# Shaping a nanobody against a DUF2019 protein

The target, a DUF2019 domain-containing protein from Gammaproteobacteria: MAISEGDWNKFKELRKIALERFHLGVLSNAKSVSENEALSPVNRYRTLCRLVMGRDKDIVRIFDGFSRSWALDSLALMVAHDLLTDTELEVLSEGARDAISYAVRQPYEINWVDLPESAP

The starting nanobody (VHH): EVQLVESGGGVVQPGGSLRLSCAASGFTFNIVPMYWYRQAAGIERELIASITYYGIKLYVDSVKGRFTISRDNSENTMYLQMNSLRAEDTGLYYCAALKNPRIVAYSGRGYLYWGQGTLVTVSS

Structure prediction before any mutation:
């Protein structure tokens, strides 16, 4: 589905906002993992590795397709990961908002590692 | 508690300028996105501009090129420089801030802190 030129211009700005939130969310989660004293240092480390590796795959999937033909799909992924508010989406045309309305918000969660410590 | 206090509203002739300020307090460090909304008579509040903590700006088409949003994170203050004002810019201008930047950007205005508003009147 072709994006209008007006919506394309808004997409470019919305993408910058979403990308900033993506990075801030990763850093916030990393802080939470590091500070979780209920987990052993090794399990905090394992959780951090899982976090960063998973988000590195996601950043490519969500943001790598910078083109007019993929803009609406990218917007839907940004919404699905809860990176843009409904208020901010109001700058898009009604057609563009309707095209991405199928996205269901699933905010990121920390996938904690809680494995027994093993002796070296 | 979070407080947002707008100032700088007033009466101005068409073509004139005003600078609005929003002083924020009660945040645990000011990393949240902040917003200017406008409410004209008979119309719902509408977003007119937003700014992220690191300065990424978003404007609606009706104000782009005429208004400039900015923020001073050291003073916890956001600004809206309004130039080339028109009669249709008349309205109540609200400052808003996202309630929780660490979890999600949730839907709707219920996830925003709101100021009391400052009135801008552009006399025709």
């Amino acid at each position: 589905m072709a994006i209008s030129e007006g919506d394309w211009n808004k997409f470019k700005e919305l993408r910058k906002i979403a990308l900033e939130r993506f990075h801030l969310g990763v850093l916030s989660n990393a802080k939470s993992v590091s500070e979780n004293e209920a987990l052993s240092p090794v399990n905090r480390y394992r959780t951090l590795c899982r976090l960063v590796m998973g988000r590195d795959k996601d950043i490519v999937r969500i943001f790598d397709g910078f083109s007019r033909s993929w803009a609406l799909d990218s917007l839907a992924l940004m919404v699905a990961h809860d990176l843009l508010t409904d208020t901010e989406l109001e700058v898009l045309s009604e057609g563009a908002r309707d095209a991405i309305s199928y996205a269901v918000r699933q905010p990121y969660e920390i996938n904690w590692v809680d494995l027994p410590e093993s002796a070296p | 508690e979070v407080q947002l206090v707008e100032s700088g509203g007033g009466v101005v002739q068409p073509g004139g300028s005003l600078r609005l300020s929003c002083a924020a307090s009660g945040f645990t460090f000011n990393i949240v996105p902040m917003y200017w909304y406008r409410q004209a008579a008979g119309i719902e509040r509408e977003l007119i501009a937003s700014i992220t903590y690191y300065g990424i700006k978003l404007y609606v088409d009706s104000v782009k090129g005429r208004f400039t949003i900015s923020r001073d994170n050291s003073e916890n203050t956001m600004y809206l420089q309004m130039n080339s004002l028109r009669a249709e810019d008349t309205g109540l201008y609200y400052c808003a801030a996202l309630k929780n930047p660490r979890i999600v950007a949730y839907s709707g205005r219920g996830y925003l802190y709101w100021g009391q508003g400052t009135l801008v009147t552009v006399s025709s």

The site lay mainly on two helical stretches of the target, Lys10 to Leu24 and Thr87 to Val91, where charged residues surrounded the nonpolar Leu14, Ile17 and Val91. The nanobody met it with CDR2, helped by CDR1 and the framework. Numbering is sequential along each chain, not by an antibody scheme. All structures and effects on binding were computed by a prediction model, not measured. Each trial was compared with its parent, the best design up to that point.

## The CDR loops and the target helices

Trial 1 made I56H/V104H. Binder Ile56 rested against target Lys16, Ile17 and Glu20, while binder Val104 had no steady partner. Computed binding went down sharply. No reliable pose emerged, so the cause was uncertain, though histidine may replace an aliphatic contact poorly.

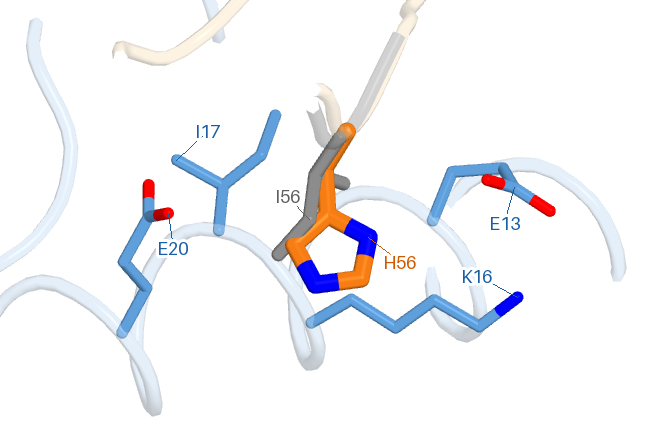
I56H near target Lys16, Ile17 and Glu20, with the old side chain gray, the new one orange and target residues blue. Each close-up shows one of several predicted models, with close polar atoms joined by dashes; a bond that most other predictions lack is treated as absent in the text.

Trial 2, R102Q/Y106W, changed binder Arg102, which had no lasting contact, and Tyr106, which grazed target Asp82. The variant ranked lower. It could not be placed confidently, leaving no contacts to explain why.

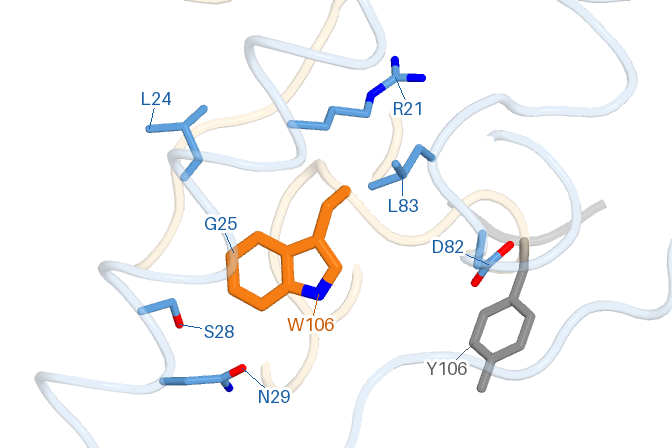
Y106W laid onto the parent's pose, near target Arg21, Asp82 and Leu83.

Trial 3 made Y35T/Y54T. Binder Tyr35 hydrogen-bonded to target Glu88, and binder Tyr54 lay against target Glu20 and Leu24. Computed binding went up greatly, and this became the parent. Thr35 now touched target Thr87, while Thr54 both packed against and hydrogen-bonded to target Glu20. In the framework, Tyr37 gained a hydrogen bond to target Glu90, and Leu47 moved its contact there from target Thr87. Smaller side chains may have let the surfaces settle together, but neither mutation was tested alone.

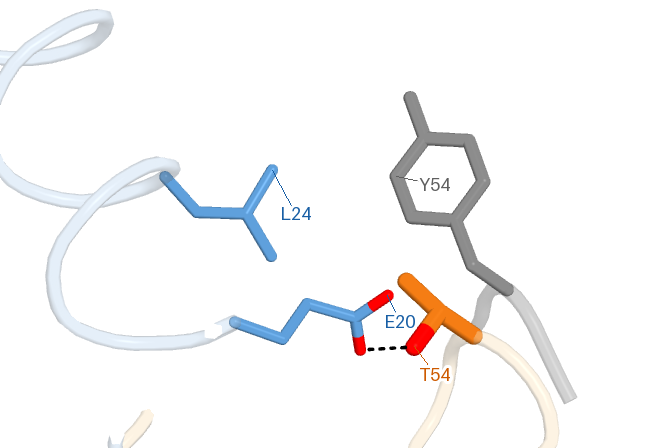
Y54T beside target Glu20 and Leu24.

In trial 4, V104T/Y106F, binder Val104 still lacked a partner, while Tyr106 by now leaned on target Arg21. The pair ranked higher and was carried forward. Thr104 made no steady contact, but Phe106 reached target Arg21, Leu83 and Thr85. Losing the hydroxyl plausibly helped the ring nestle there, although Thr104 may also have contributed.

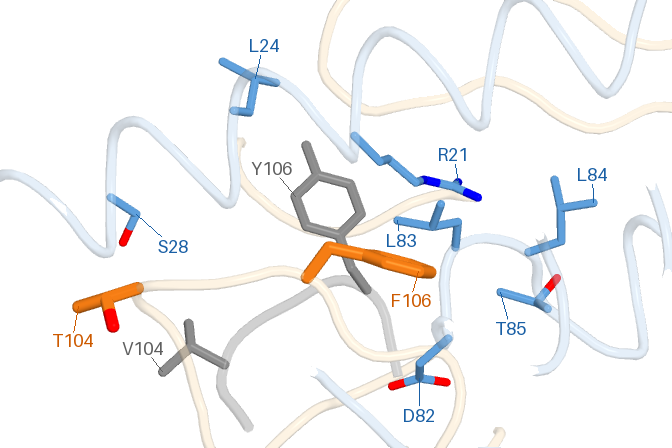
V104T/Y106F with target Arg21, Leu83 and Thr85.

## Around target Glu20 and Arg21

Trial 5, T52S, removed a methyl group from binder Thr52, which touched target Ile17. Computed binding went down. Ser52 hydrogen-bonded to target Glu20 instead, and binder Phe106 gained contacts. However, binder Tyr59 lost its backbone hydrogen bond to target Lys10, and binder Lys64 its salt bridge to target Glu13. The gains apparently did not repay the losses.

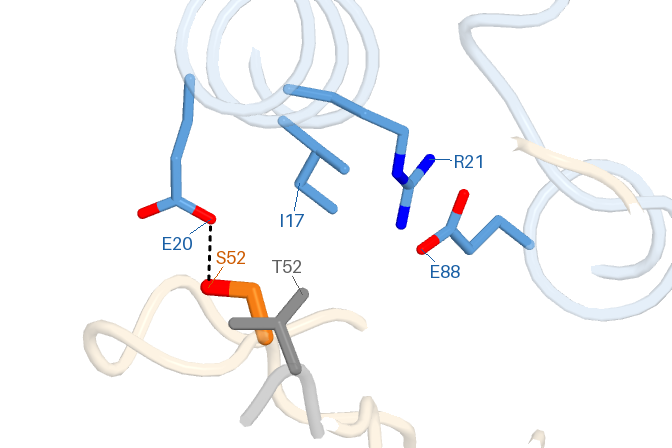
T52S near target Ile17 and Glu20.

Trial 6 combined I56H/F106K. Binder Ile56 covered target Lys16, Ile17 and Glu20, and binder Phe106 met target Arg21, Leu83 and Thr85. The design ranked far lower. In a shifted pose, His56 kept target Ile17 and hydrogen-bonded to Glu20, but Lys106 only brushed target Asp86, and binder Ser107 lost its hydrogen bond to target Asp82. A positive charge probably suited the ring's place beside an arginine poorly, though His56 may have shared the blame.

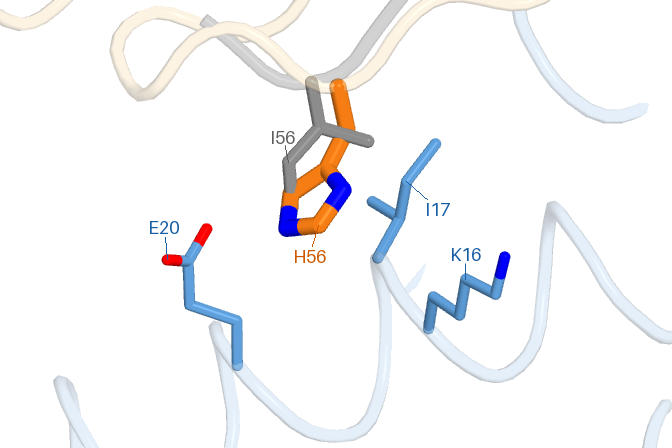
I56H beside target Lys16, Ile17 and Glu20.

Trial 7, S50R/F106S, replaced the same ring along with binder Ser50, which lightly touched target Glu88. Computed binding fell steeply. With no dependable pose, crowding by arginine and loss of the ring's packing both remained possible causes.

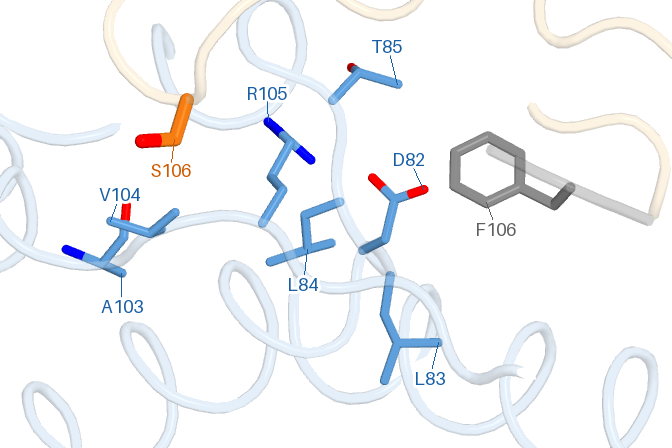
F106S laid onto the parent's pose, near target Asp82, Leu83 and Thr85.

Trial 8 made T54N, where binder Thr54 packed against and hydrogen-bonded to target Glu20. It ranked far below the parent. Asn54 kept a hydrogen bond but lost the packing, and the links from binder Tyr59 and Lys64 to target Lys10 and Glu13 disappeared. Threonine's compact, branched shape seemed to matter beyond its polarity.

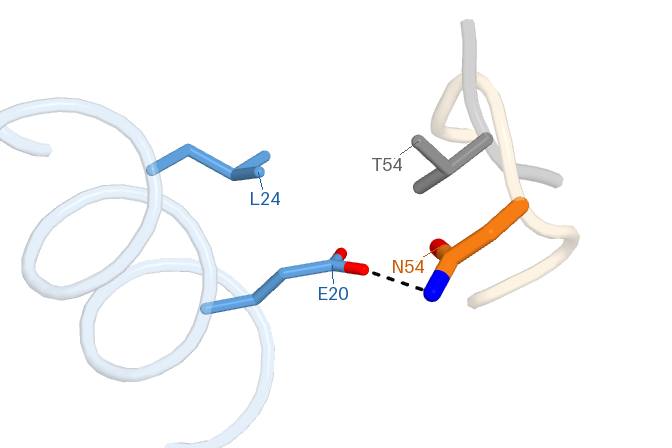
T54N beside target Glu20 and Leu24.

## The nonpolar patch and the target loops

Trial 9 made L58W/S107R. Binder Leu58 sat among target Glu13, Leu14, Ile17, Glu88 and Val91, and binder Ser107 hydrogen-bonded to target Asp82. Computed binding went down heavily. The model found no convincing pose, perhaps because one or both larger residues did not fit.

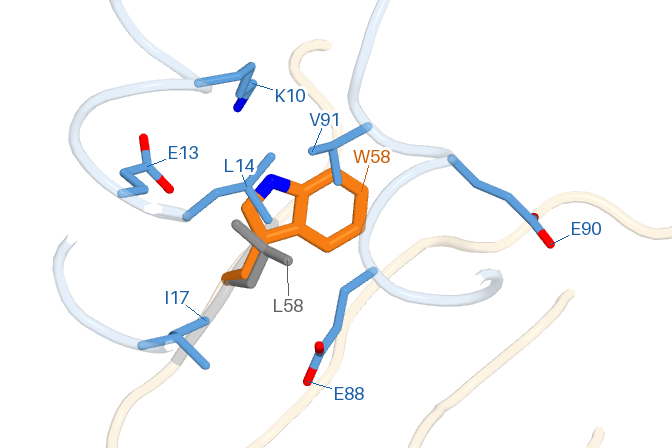
L58W laid onto the parent's pose, among target Leu14, Ile17, Glu88 and Val91.

Trial 10, R109K/L112T, altered binder Arg109, which lay along target Arg105 and Pro107, and binder Leu112, which skimmed target Thr87. The variant ranked much lower, and its placement was uncertain. Lysine kept the charge but may have missed the packing of arginine's flat guanidinium group. The role of Thr112 could not be separated.

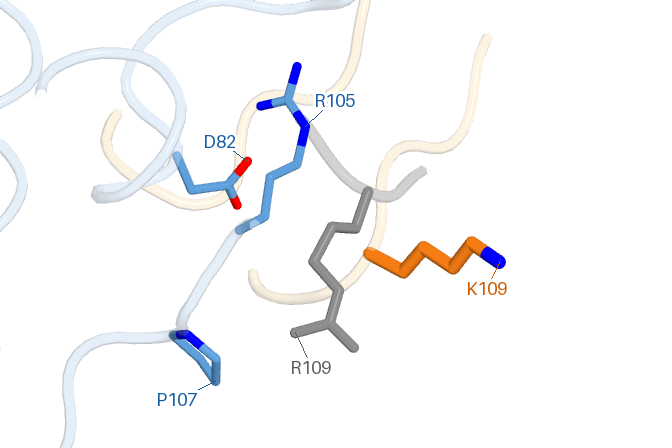
R109K near target Asp82, Arg105 and Pro107.

Trial 11, Y111D, changed a binder tyrosine with no steady target contact. Computed binding dropped sharply. Asp111 had no partner either, but binder Phe106 lost target Leu83, and binder Lys64 lost its salt bridge. Direct contacts did not explain this; the tyrosine may have supported the shape of CDR3.

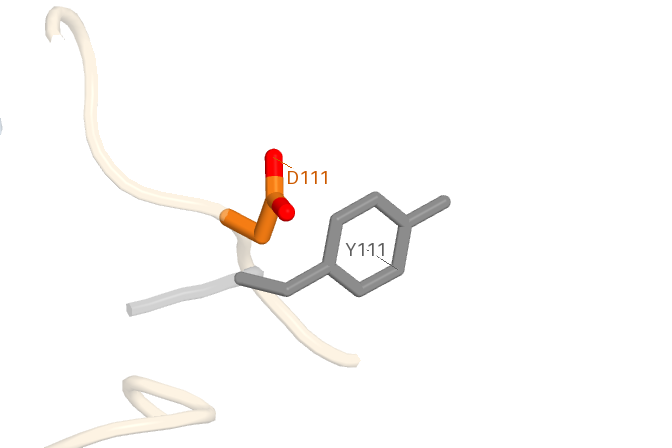
Y111D, with no target residue close enough to draw.

Trial 12 made R109Q alone, at the binder arginine lying against target Arg105 and Pro107. It ranked far lower and gave no trustworthy pose. This isolated the importance of Arg109, whose reach, flat end or charge glutamine presumably could not supply.

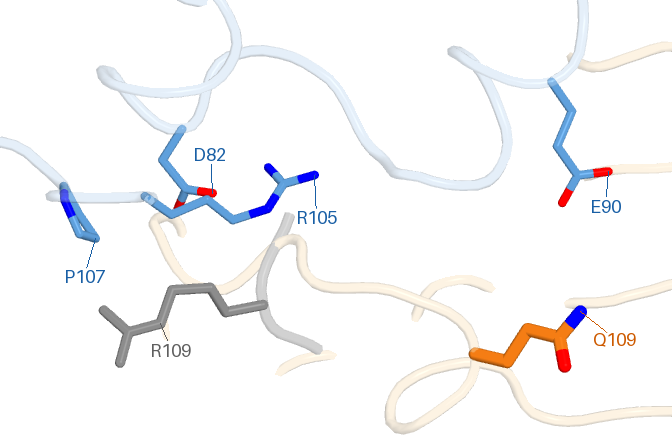
R109Q laid onto the parent's pose, near target Arg105 and Pro107.

## Across the CDR2 and CDR3 faces

Trial 13, T54R/F106Y, changed the binder threonine on target Glu20 and the binder ring on target Arg21, Leu83 and Thr85. Computed binding went far down, with no reliable pose. Arginine might have paired with the glutamate, but its bulk, the restored ring hydroxyl or both may have outweighed any attraction.

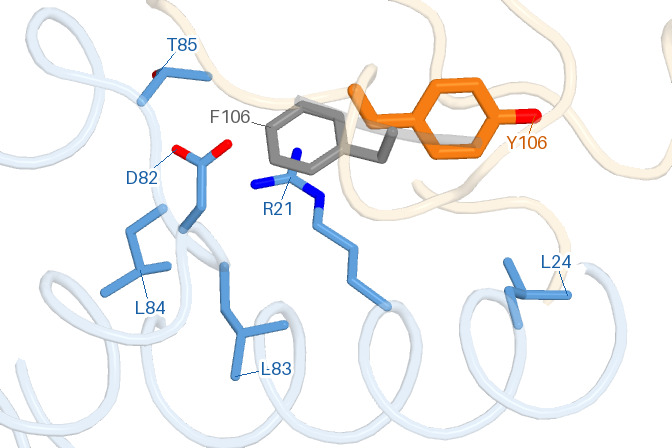
F106Y near target Arg21, Leu83 and Thr85.

Trial 14 made S50T/R109G. Binder Ser50 grazed target Glu88, and binder Arg109 rested on target Arg105 and Pro107. The pair ranked far lower and could not be placed with confidence. Given R109Q, losing the arginine was a likely cause, leaving the effect of Thr50 unknown.

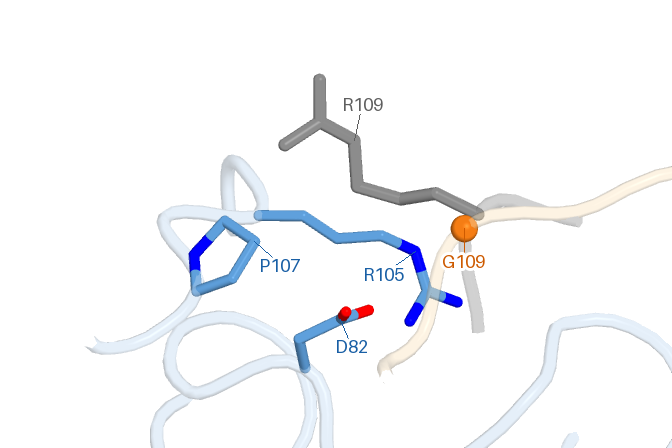
R109G laid onto the parent's pose, near target Asp82, Arg105 and Pro107.

Trial 15, Y53S, changed binder Tyr53, which only brushed target Leu24. Computed binding went up, making this the new parent. Ser53 had no steady contact, and binder Ile56 lost its touch on target Lys16, so the contacts did not explain the gain. Removing a little-used ring may have eased the fit of CDR2.

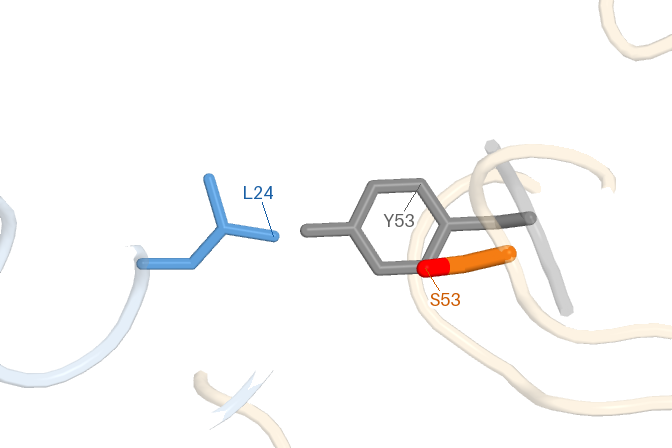
Y53S near target Leu24.

Trial 16 made L58R/G108H. Binder Leu58 occupied the patch around target Leu14, Ile17 and Val91, and binder Gly108 made a backbone hydrogen bond to target Asp82. The design ranked far lower, without a credible pose. Burying a charge among nonpolar residues, or restricting the loop at its glycine, could each have been costly.

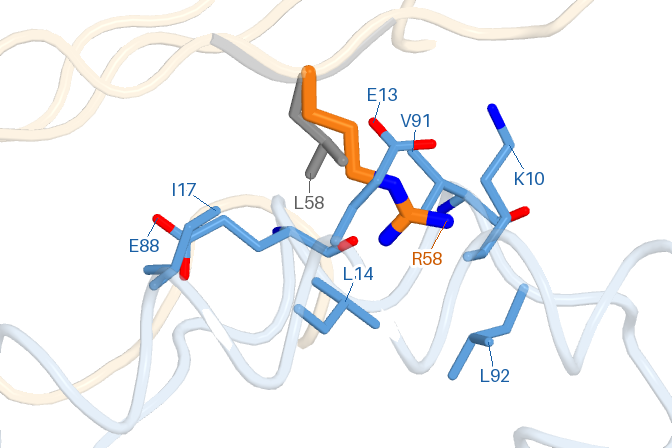
L58R laid onto the parent's pose, among target Leu14, Ile17, Glu88 and Val91.

## The whole interface

The best design came from trial 15. It carried Y35T/Y53S/Y54T/V104T/Y106F, ranked far above the start and had a confidently predicted interface.

Its sequence: EVQLVESGGGVVQPGGSLRLSCAASGFTFNIVPMTWYRQAAGIERELIASITSTGIKLYVDSVKGRFTISRDNSENTMYLQMNSLRAEDTGLYYCAALKNPRITAFSGRGYLYWGQGTLVTVSS

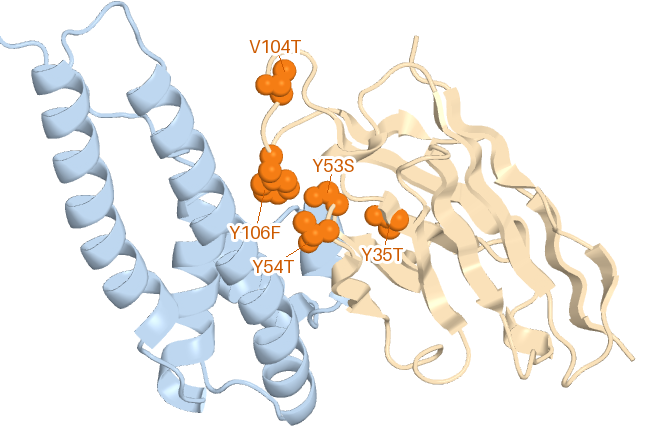
The final complex, with the target pale blue, the binder pale orange and side chains that differ from the start as orange spheres.

On the target helices, the predictions favored compact, closely fitting side chains: binder Leu58 in the nonpolar patch, Thr52 and Ile56 on target Ile17, and Thr54 offering both packing and a hydrogen bond to target Glu20. Small residues suited binder positions 35 and 53. The framework took part too, with Tyr37 and Leu47 at target Glu90, and binder Asp61 and Lys64 forming salt bridges to target Lys10 and Glu13.

In CDR3, the predictions favored Phe106 against target Arg21, Leu83 and Thr85, binder Ser107 and Gly108 hydrogen-bonding to target Asp82, and binder Arg109 along target Arg105 and Pro107. Single mutations argued for keeping binder Thr52, Thr54, Arg109 and even the noncontacting Tyr111. Paired mutations argued, less conclusively, against histidine at binder position 56, bulky or positive replacements at 50, 54, 58 and 107, and removal of the ring at 106. A hydrogen bond to target Glu20 was not predicted to make up for lost packing.